A phenylalanine on one helix of the target, V-type ATP synthase subunit F from Bacillota, marked a site of largely hydrophobic helix and strand residues bordered by loops. All structures and outcomes described here came from computational prediction, and none was measured.

Target sequence: MYKIGVVGDKDSILAFKALGIDVFPVLDSDEARKTVDTLAAKKYGVIFITEQVAKDLDETIERYNRELLPAIILIPNNQGTLNIGMQRINDNVEKAVGVNIL

Starting 92-residue minibinder: PSKKDRKELREAIKDLKKLIAEPGIEGLILTLLEGLAGNVIIGEKAEKKALKAIVTGEIIVDELIEVAKKKGKSKEFIEKLERIQEVLKRLN

Modelled complex:
């Protein structure tokens, strides 16, 4: 069975406990990198990371993207001011479909 | 994934979003699904990332359906989750 974890700032991720998902609050990208490396060593299958703490993790994320596990998936922050993850998702969908139907 | 598949996934998530009246479990589920969809829809340079998201996405959505059932979410909400699951299965 895959283990699923969420890494991010406390205010953005604590509520995911209600879904039965392991949550790992971190203060910044350095702590996030260490946490992601730890979860990968524990053979987590999926690691969700909030956009705020992932902004300096491109190299780490790219390294894991070349491996079978874990799957690294960015999610938007609860506070929303950066909008990097959500904006990237919307932009990618629009480019991939070729039109913004709605 | 094909252009049609990406559009179908985006539409399925949009249909789910329309059912969410208030923040809560449903909003948390949507947040994870939007992140997953972004990884599935990413273009050629991230093909391995898209494949991993499709495979893991079927497992994630199975768990989200079970959570939604245990939390007593509407039949309509669960049916939209099942549609998302069907789309992911076809991509794999």

Binder helix 2 initially laid Leu28, Thr31 and Leu32 against that phenylalanine, target Phe16, while helix 3 lay along target Val46, Phe48 and the stretch from Tyr64 to Ala71. Each mutant carried substitutions in the binder and was compared with the current lead, initially the starting design.

## Mutant 1

L36S, N39L and K49R left computed binding about level, and the lead was unchanged. On binder helix 2, Leu39 still touched target Ile73 but lacked asparagine's hydrogen bond to the Ile72 backbone, while position 36 remained marginal. On helix 3, Arg49 traded contact with target Asn65 for a salt bridge to Glu62, close to the like-charged Arg66. Gains and losses may have cancelled.

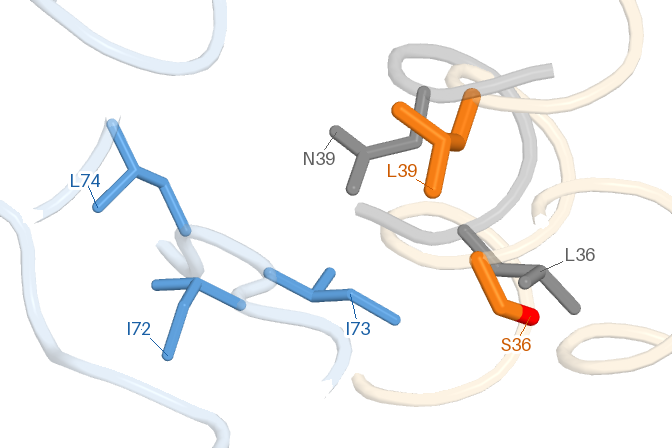
Binder N39L and L36S beside target Ile72, Ile73 and Leu74, with old side chains gray, new ones orange and target residues blue. Here and below, any dashes link polar atoms that lie close in one sampled model; the text counts only contacts that most of the models share.

## Mutant 2

With K14E, L28A and T31I, the design was a comparable predicted binder and was not kept. The smaller binder Ala28 lost target Ala15 but retained Phe16 and Leu19. Binder Ile31 lost target Pro76 but retained Phe16 and Ile75, and position 14 on helix 1 had no lasting contact. Keeping target Phe16 covered may have sufficed.

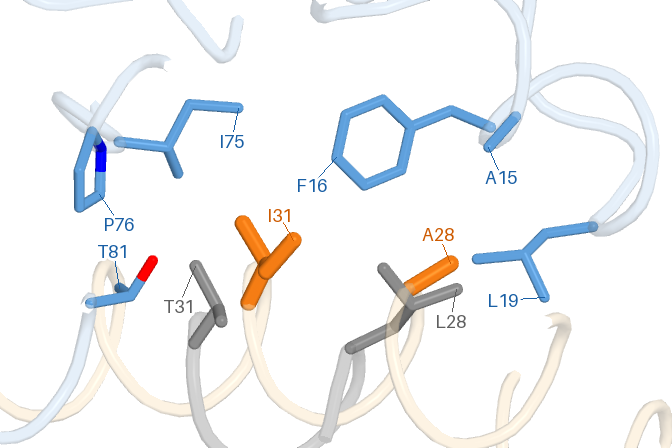
Binder T31I and L28A with target Ala15, Phe16, Leu19, Ile75 and Pro76.

## Mutant 3

T31G, K52F and I59W made a far poorer predicted binder, which could not be placed reliably. In the lead, Lys52 on helix 3 hydrogen-bonded to the backbone of target Tyr64, Glu67 and Pro70, which a phenylalanine side chain cannot do. Glycine also removed a side chain from beside target Phe16, and tryptophan added bulk near target Tyr2, so any of the three could have contributed.

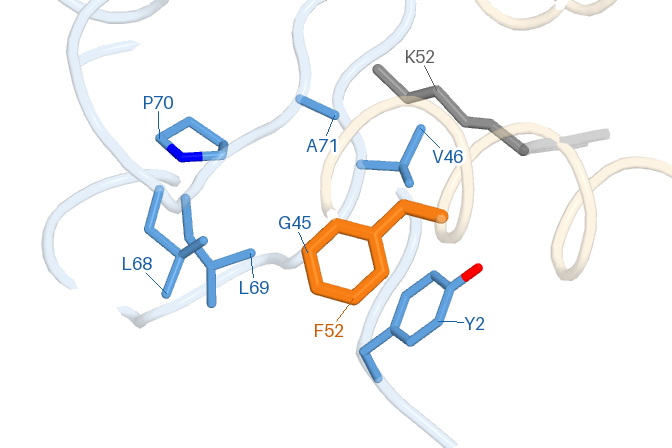
Binder K52F near target Leu68, Leu69, Pro70 and Ala71.

## Mutant 4

After I60P and E63L, computed binding went down sharply, leaving no dependable model of the complex. Binder Ile60 had rested on target Val46 and Phe48, whereas binder Glu63 only grazed target Ile4. Proline, lacking a backbone amide hydrogen, may have disrupted both helix 3 and that hydrophobic contact.

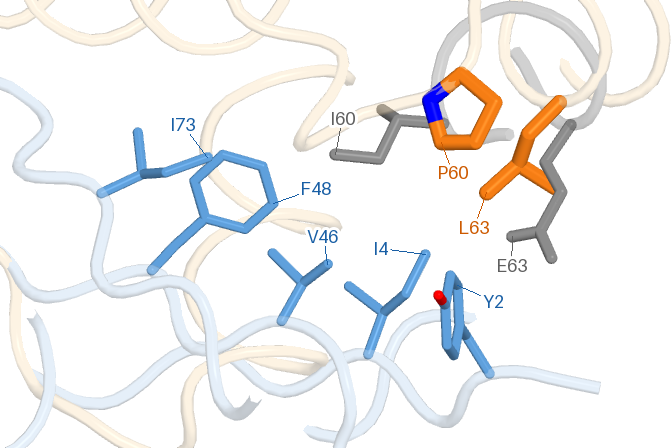
Binder I60P and E63L, overlaid on the lead's pose, near target Ile4, Val46 and Phe48.

## Mutant 5

The pair N39Q and K52Y gave a much poorer predicted binder whose position was uncertain. Both original residues had hydrogen-bonded to target backbone. Because mutant 1 tolerated losing the bond from binder Asn39, replacing Lys52 was the likelier cause.

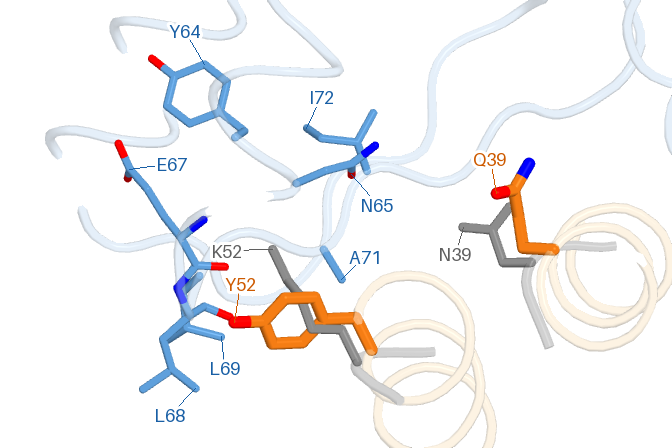
Binder K52Y and N39Q, overlaid on the lead's pose, near target Tyr64, Glu67 and Ile72.

## Mutant 6

K7N, R10N and K71H made little difference to computed binding and were not carried forward. The two helix 1 substitutions removed only glancing contacts with target Ile101 and Glu94. His71 on binder helix 3 gained a hydrogen bond to the backbone of target Ala18, while in the shifted pose binder Ile29 left target Leu19.

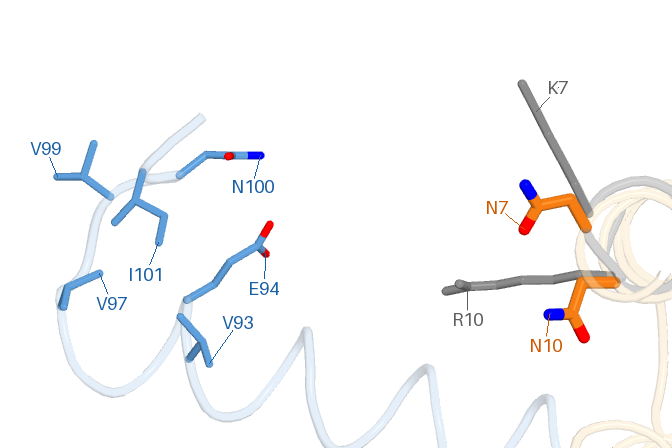
Binder R10N and K7N near target Glu94, Val97 and Ile101.

## Mutant 7

Computed binding went down with L28M and L64V. Binder Met28 covered target Ala15, Phe16 and Leu19 as leucine had, and the shorter Val64 on helix 3 lost a faint contact with target Leu19. The pose shifted, but these small contact changes did not clearly explain the decline.

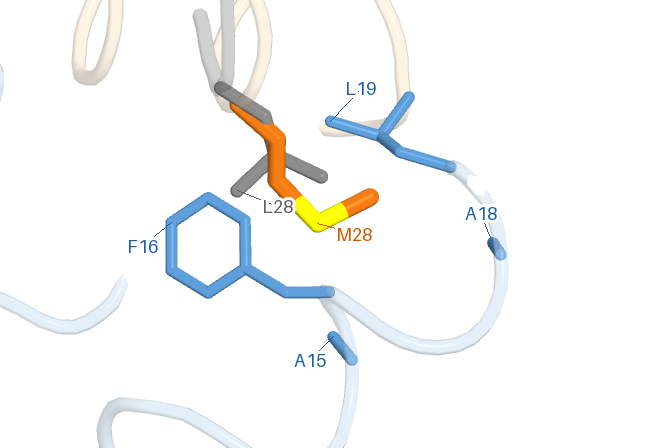
Binder L28M beside target Ala15, Phe16, Ala18 and Leu19.

## Mutant 8

R10S, L32H and T56M produced a far poorer predicted binder with no trustworthy pose. Binder Leu32 had sat among target Phe16, Phe48 and Ile75, a nonpolar setting probably unsuited to histidine. The longer binder Met56 might also have crowded target Val46, whereas binder Arg10 had been peripheral.

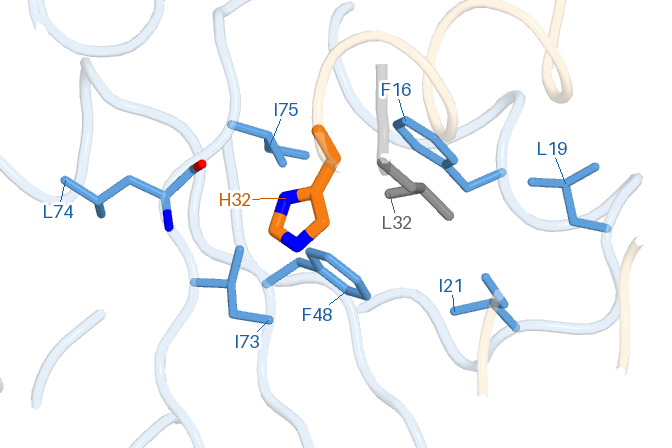
Binder L32H, overlaid on the lead's pose, among target Phe16, Phe48 and Ile75.

## Mutant 9

Combining L28M, E34F and V55D sent computed binding steeply down, and the binder's placement became unreliable. Glu34 on helix 2 had touched target Met86, and Val55 on helix 3 had skimmed target Tyr2. Aspartate, charged and a weak helix former, was a plausible cause, though neither of the other substitutions could be excluded.

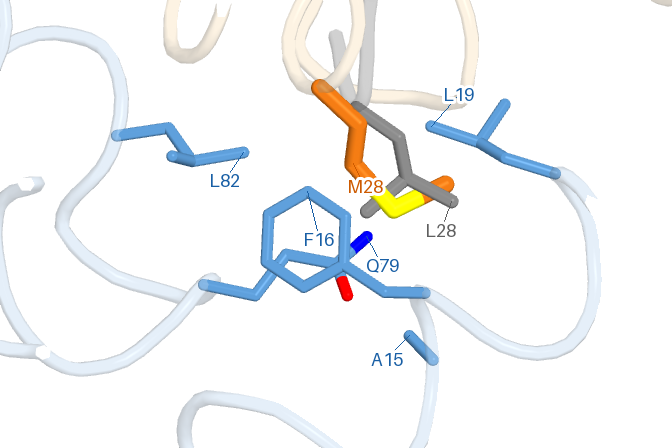
Binder L28M with target Ala15, Phe16, Leu19, Gln79 and Leu82.

## Mutant 10

Under S2N and K14E, computed binding held roughly steady, and the lead stayed in place. Neither helix 1 position engaged the target consistently before or after, which probably explained the indifference despite a shift in pose.

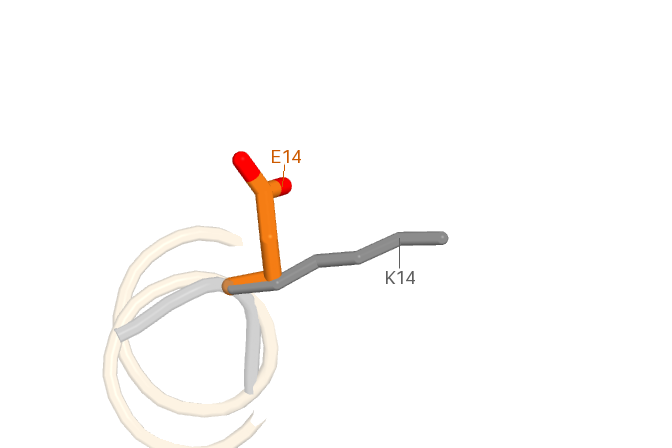
Binder K14E, with the old binder overlaid on the new pose and no target residue near enough to draw.

## Mutant 11

The mutant carrying K49L, K52V and E63Y was a poorer predicted binder. Binder Leu49 kept contact with target Asn65, and binder Tyr63 reached target Met1 and Ile4 and hydrogen-bonded to the Leu19 backbone. Binder Val52, however, lost the lysine's hydrogen bonds and scarcely reached target Ala71, a loss that appeared to outweigh those gains.

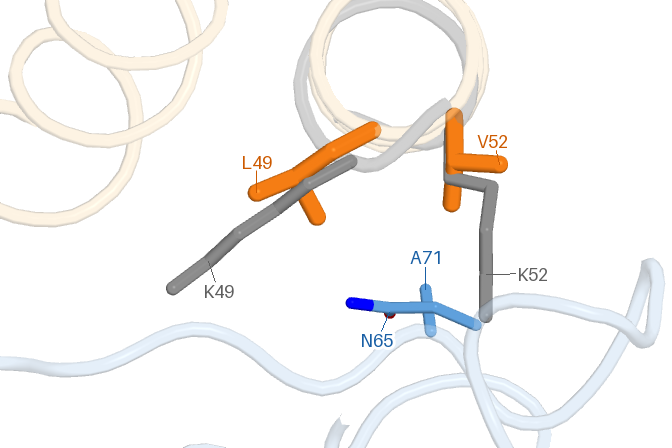
Binder K52V and K49L near target Asn65 and Ala71, with the old binder overlaid on the new pose.

## Mutant 12

R6M, I41M and K71M yielded a similar predicted binder and were set aside. On binder helix 2, Met41 exchanged isoleucine's firm contact with target Val93 for light ones with Ile89, Val93 and Ala96. Binder positions 6 and 71 still made little or no contact, and binder Thr56 picked up target Tyr2.

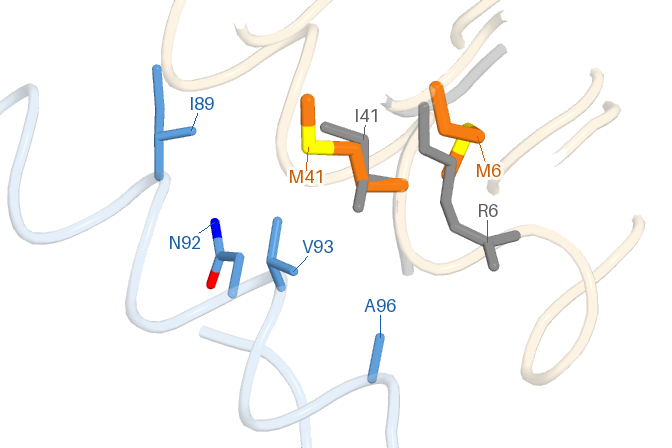
Binder I41M and R6M with target Ile89, Asn92, Val93 and Ala96.

## Mutant 13

With K3Y, L32I and K52N, computed binding went far down and no reliable pose emerged. Asparagine was probably too short to reproduce the hydrogen bonds of binder Lys52, and the β-branched Ile32 may have fitted poorly against target Phe16 and Phe48. Lys3 on binder helix 1 had only brushed target Val97.

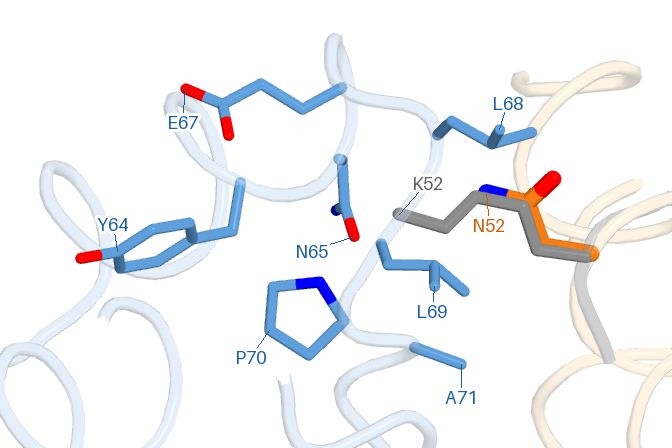
Binder K52N, overlaid on the lead's pose, beside target Tyr64, Glu67, Leu68 and Pro70.

## Mutant 14

L28P, A37L and E47P made a far better predicted binder, which became the current lead. Binder Pro28 kept leucine's contacts with target Ala15, Phe16 and Leu19, while positions 37 (helix 2) and 47 (helix 3) had no persistent contact before or after.

As the pose shifted, binder Leu51 and Val55 settled on target Leu68 and Leu69, and binder Lys52 added a hydrogen bond to the target's Leu68 backbone. Binder Ile25 and Ile29 withdrew from around target Leu19. Both prolines lay near helix starts, where proline is readily accommodated, and may have favored this seating, but no substitution was tested alone.

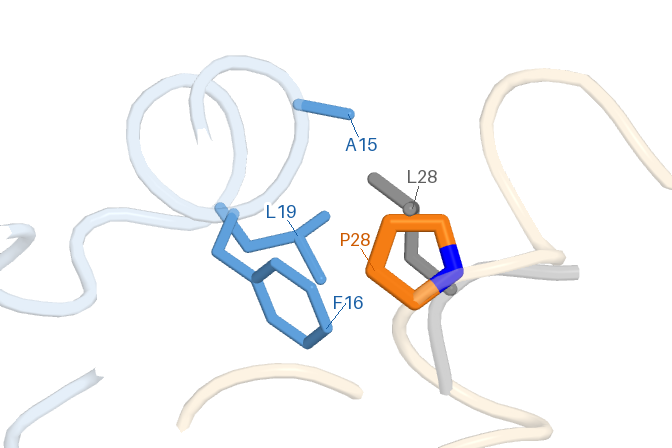
Binder L28P against target Ala15, Phe16 and Leu19.

## Mutant 15

Adding D5E and N39Q to the new lead brought computed binding down. Binder Asn39 no longer had a stable target contact in this lead, and neither did Gln39 or either residue at position 5 on helix 1. The effect was probably indirect: the pose shifted and binder Pro28 lost target Ala15, Phe16 and Leu19, although binder Ile25 and Lys52 gained target Leu19 and Asn65, respectively.

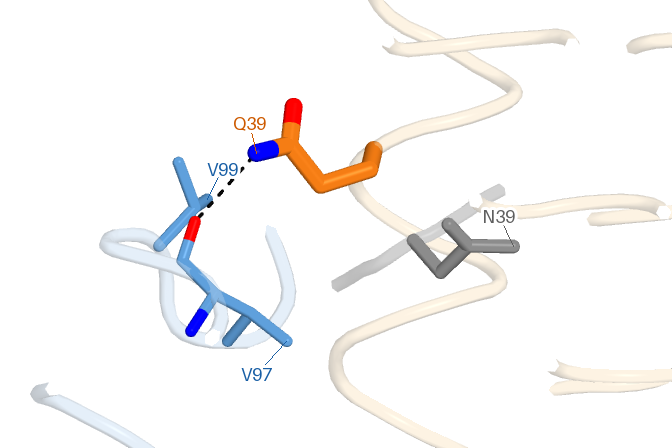
Binder N39Q near target Val97 and Val99, with the old binder overlaid on the new pose.

## Mutant 16

K49F, K52S and I59E resulted in a much poorer predicted binder that adopted a different pose. Binder Ser52 made none of the lysine's backbone hydrogen bonds. Binder Ile59 had nestled among target Tyr2, Ile4, Gly45, Val46 and Leu69, whereas the charged Glu59 merely grazed target Met1. Either loss could have mattered, and contact between binder Phe49 and target Ala71 did not compensate.

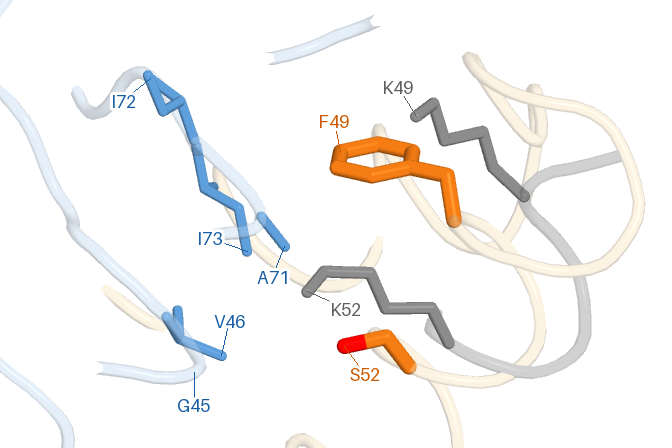
Binder K52S and K49F near target Val46, Ala71 and Ile73, with the old binder overlaid on the new pose.

## Mutant 17

Computed binding went up with K45R and K71E, and both were carried forward. Arg45, at the end of binder helix 2, lay against target Ile101 and hydrogen-bonded to its backbone, where lysine had only skimmed target Lys95. Binder position 71 touched target Leu19 before and after. Along helix 2, Glu34 gained a salt bridge to target Arg88, and binder Leu37 and Ile42 met target Ile89 and Val93. Arginine's longer reach may have secured this helix, though its effect was not isolated.

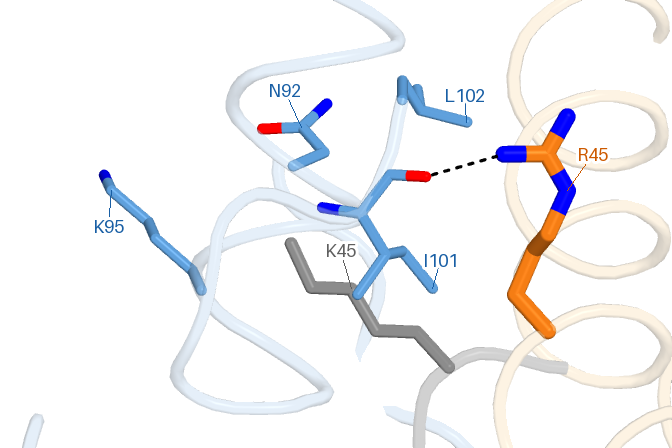
Binder K45R with target Asn92, Lys95, Ile101 and Leu102.

## Final design

Mutant 17 was the best overall and a far better predicted binder than the start, with a confidently modelled interface. It carried L28P, A37L, K45R, E47P and K71E.

Final sequence: PSKKDRKELREAIKDLKKLIAEPGIEGPILTLLEGLLGNVIIGERAPKKALKAIVTGEIIVDELIEVAKKEGKSKEFIEKLERIQEVLKRLN

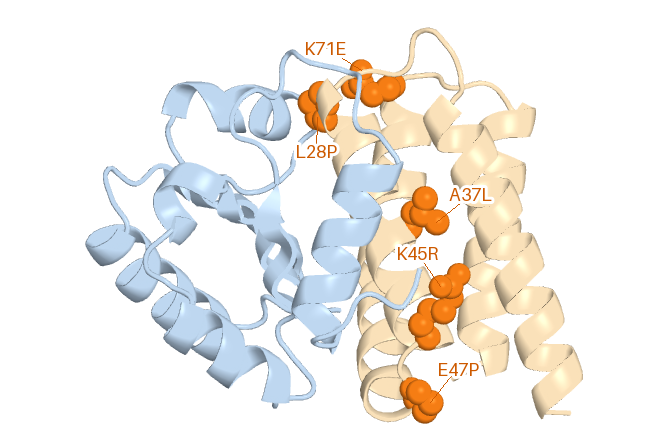
The final complex, with the target pale blue, the binder pale orange and side chains that differ from the start as orange spheres.

## What the predictions favored

The predictions favored lysine at binder position 52, donating hydrogen bonds to the backbone of target Tyr64, Glu67, Leu68 and Pro70. Every mutant replacing it lost computed binding, although each carried other substitutions. Around it, helix 3 presented nonpolar side chains: Leu51 and Val55 to target Leu68 and Leu69, and Ile59 and Ile60 to the patch around target Val46.

On binder helix 2, the favored arrangement placed Pro28, Thr31 and Leu32 over the hydrophobic surface around target Phe16 and Phe48. Aliphatic residues at binder positions 37, 41 and 42 covered target Ile89 and Val93, flanked by an acid at 34 for target Arg88 and arginine at 45 for target Ile101. Helix 1 appeared comparatively tolerant.

As far as combined substitutions could show, the predictions disfavored aromatic or short residues at binder position 52, polar or charged residues at 32, 55 and 59, and proline in the middle of helix 3 rather than near a helix start.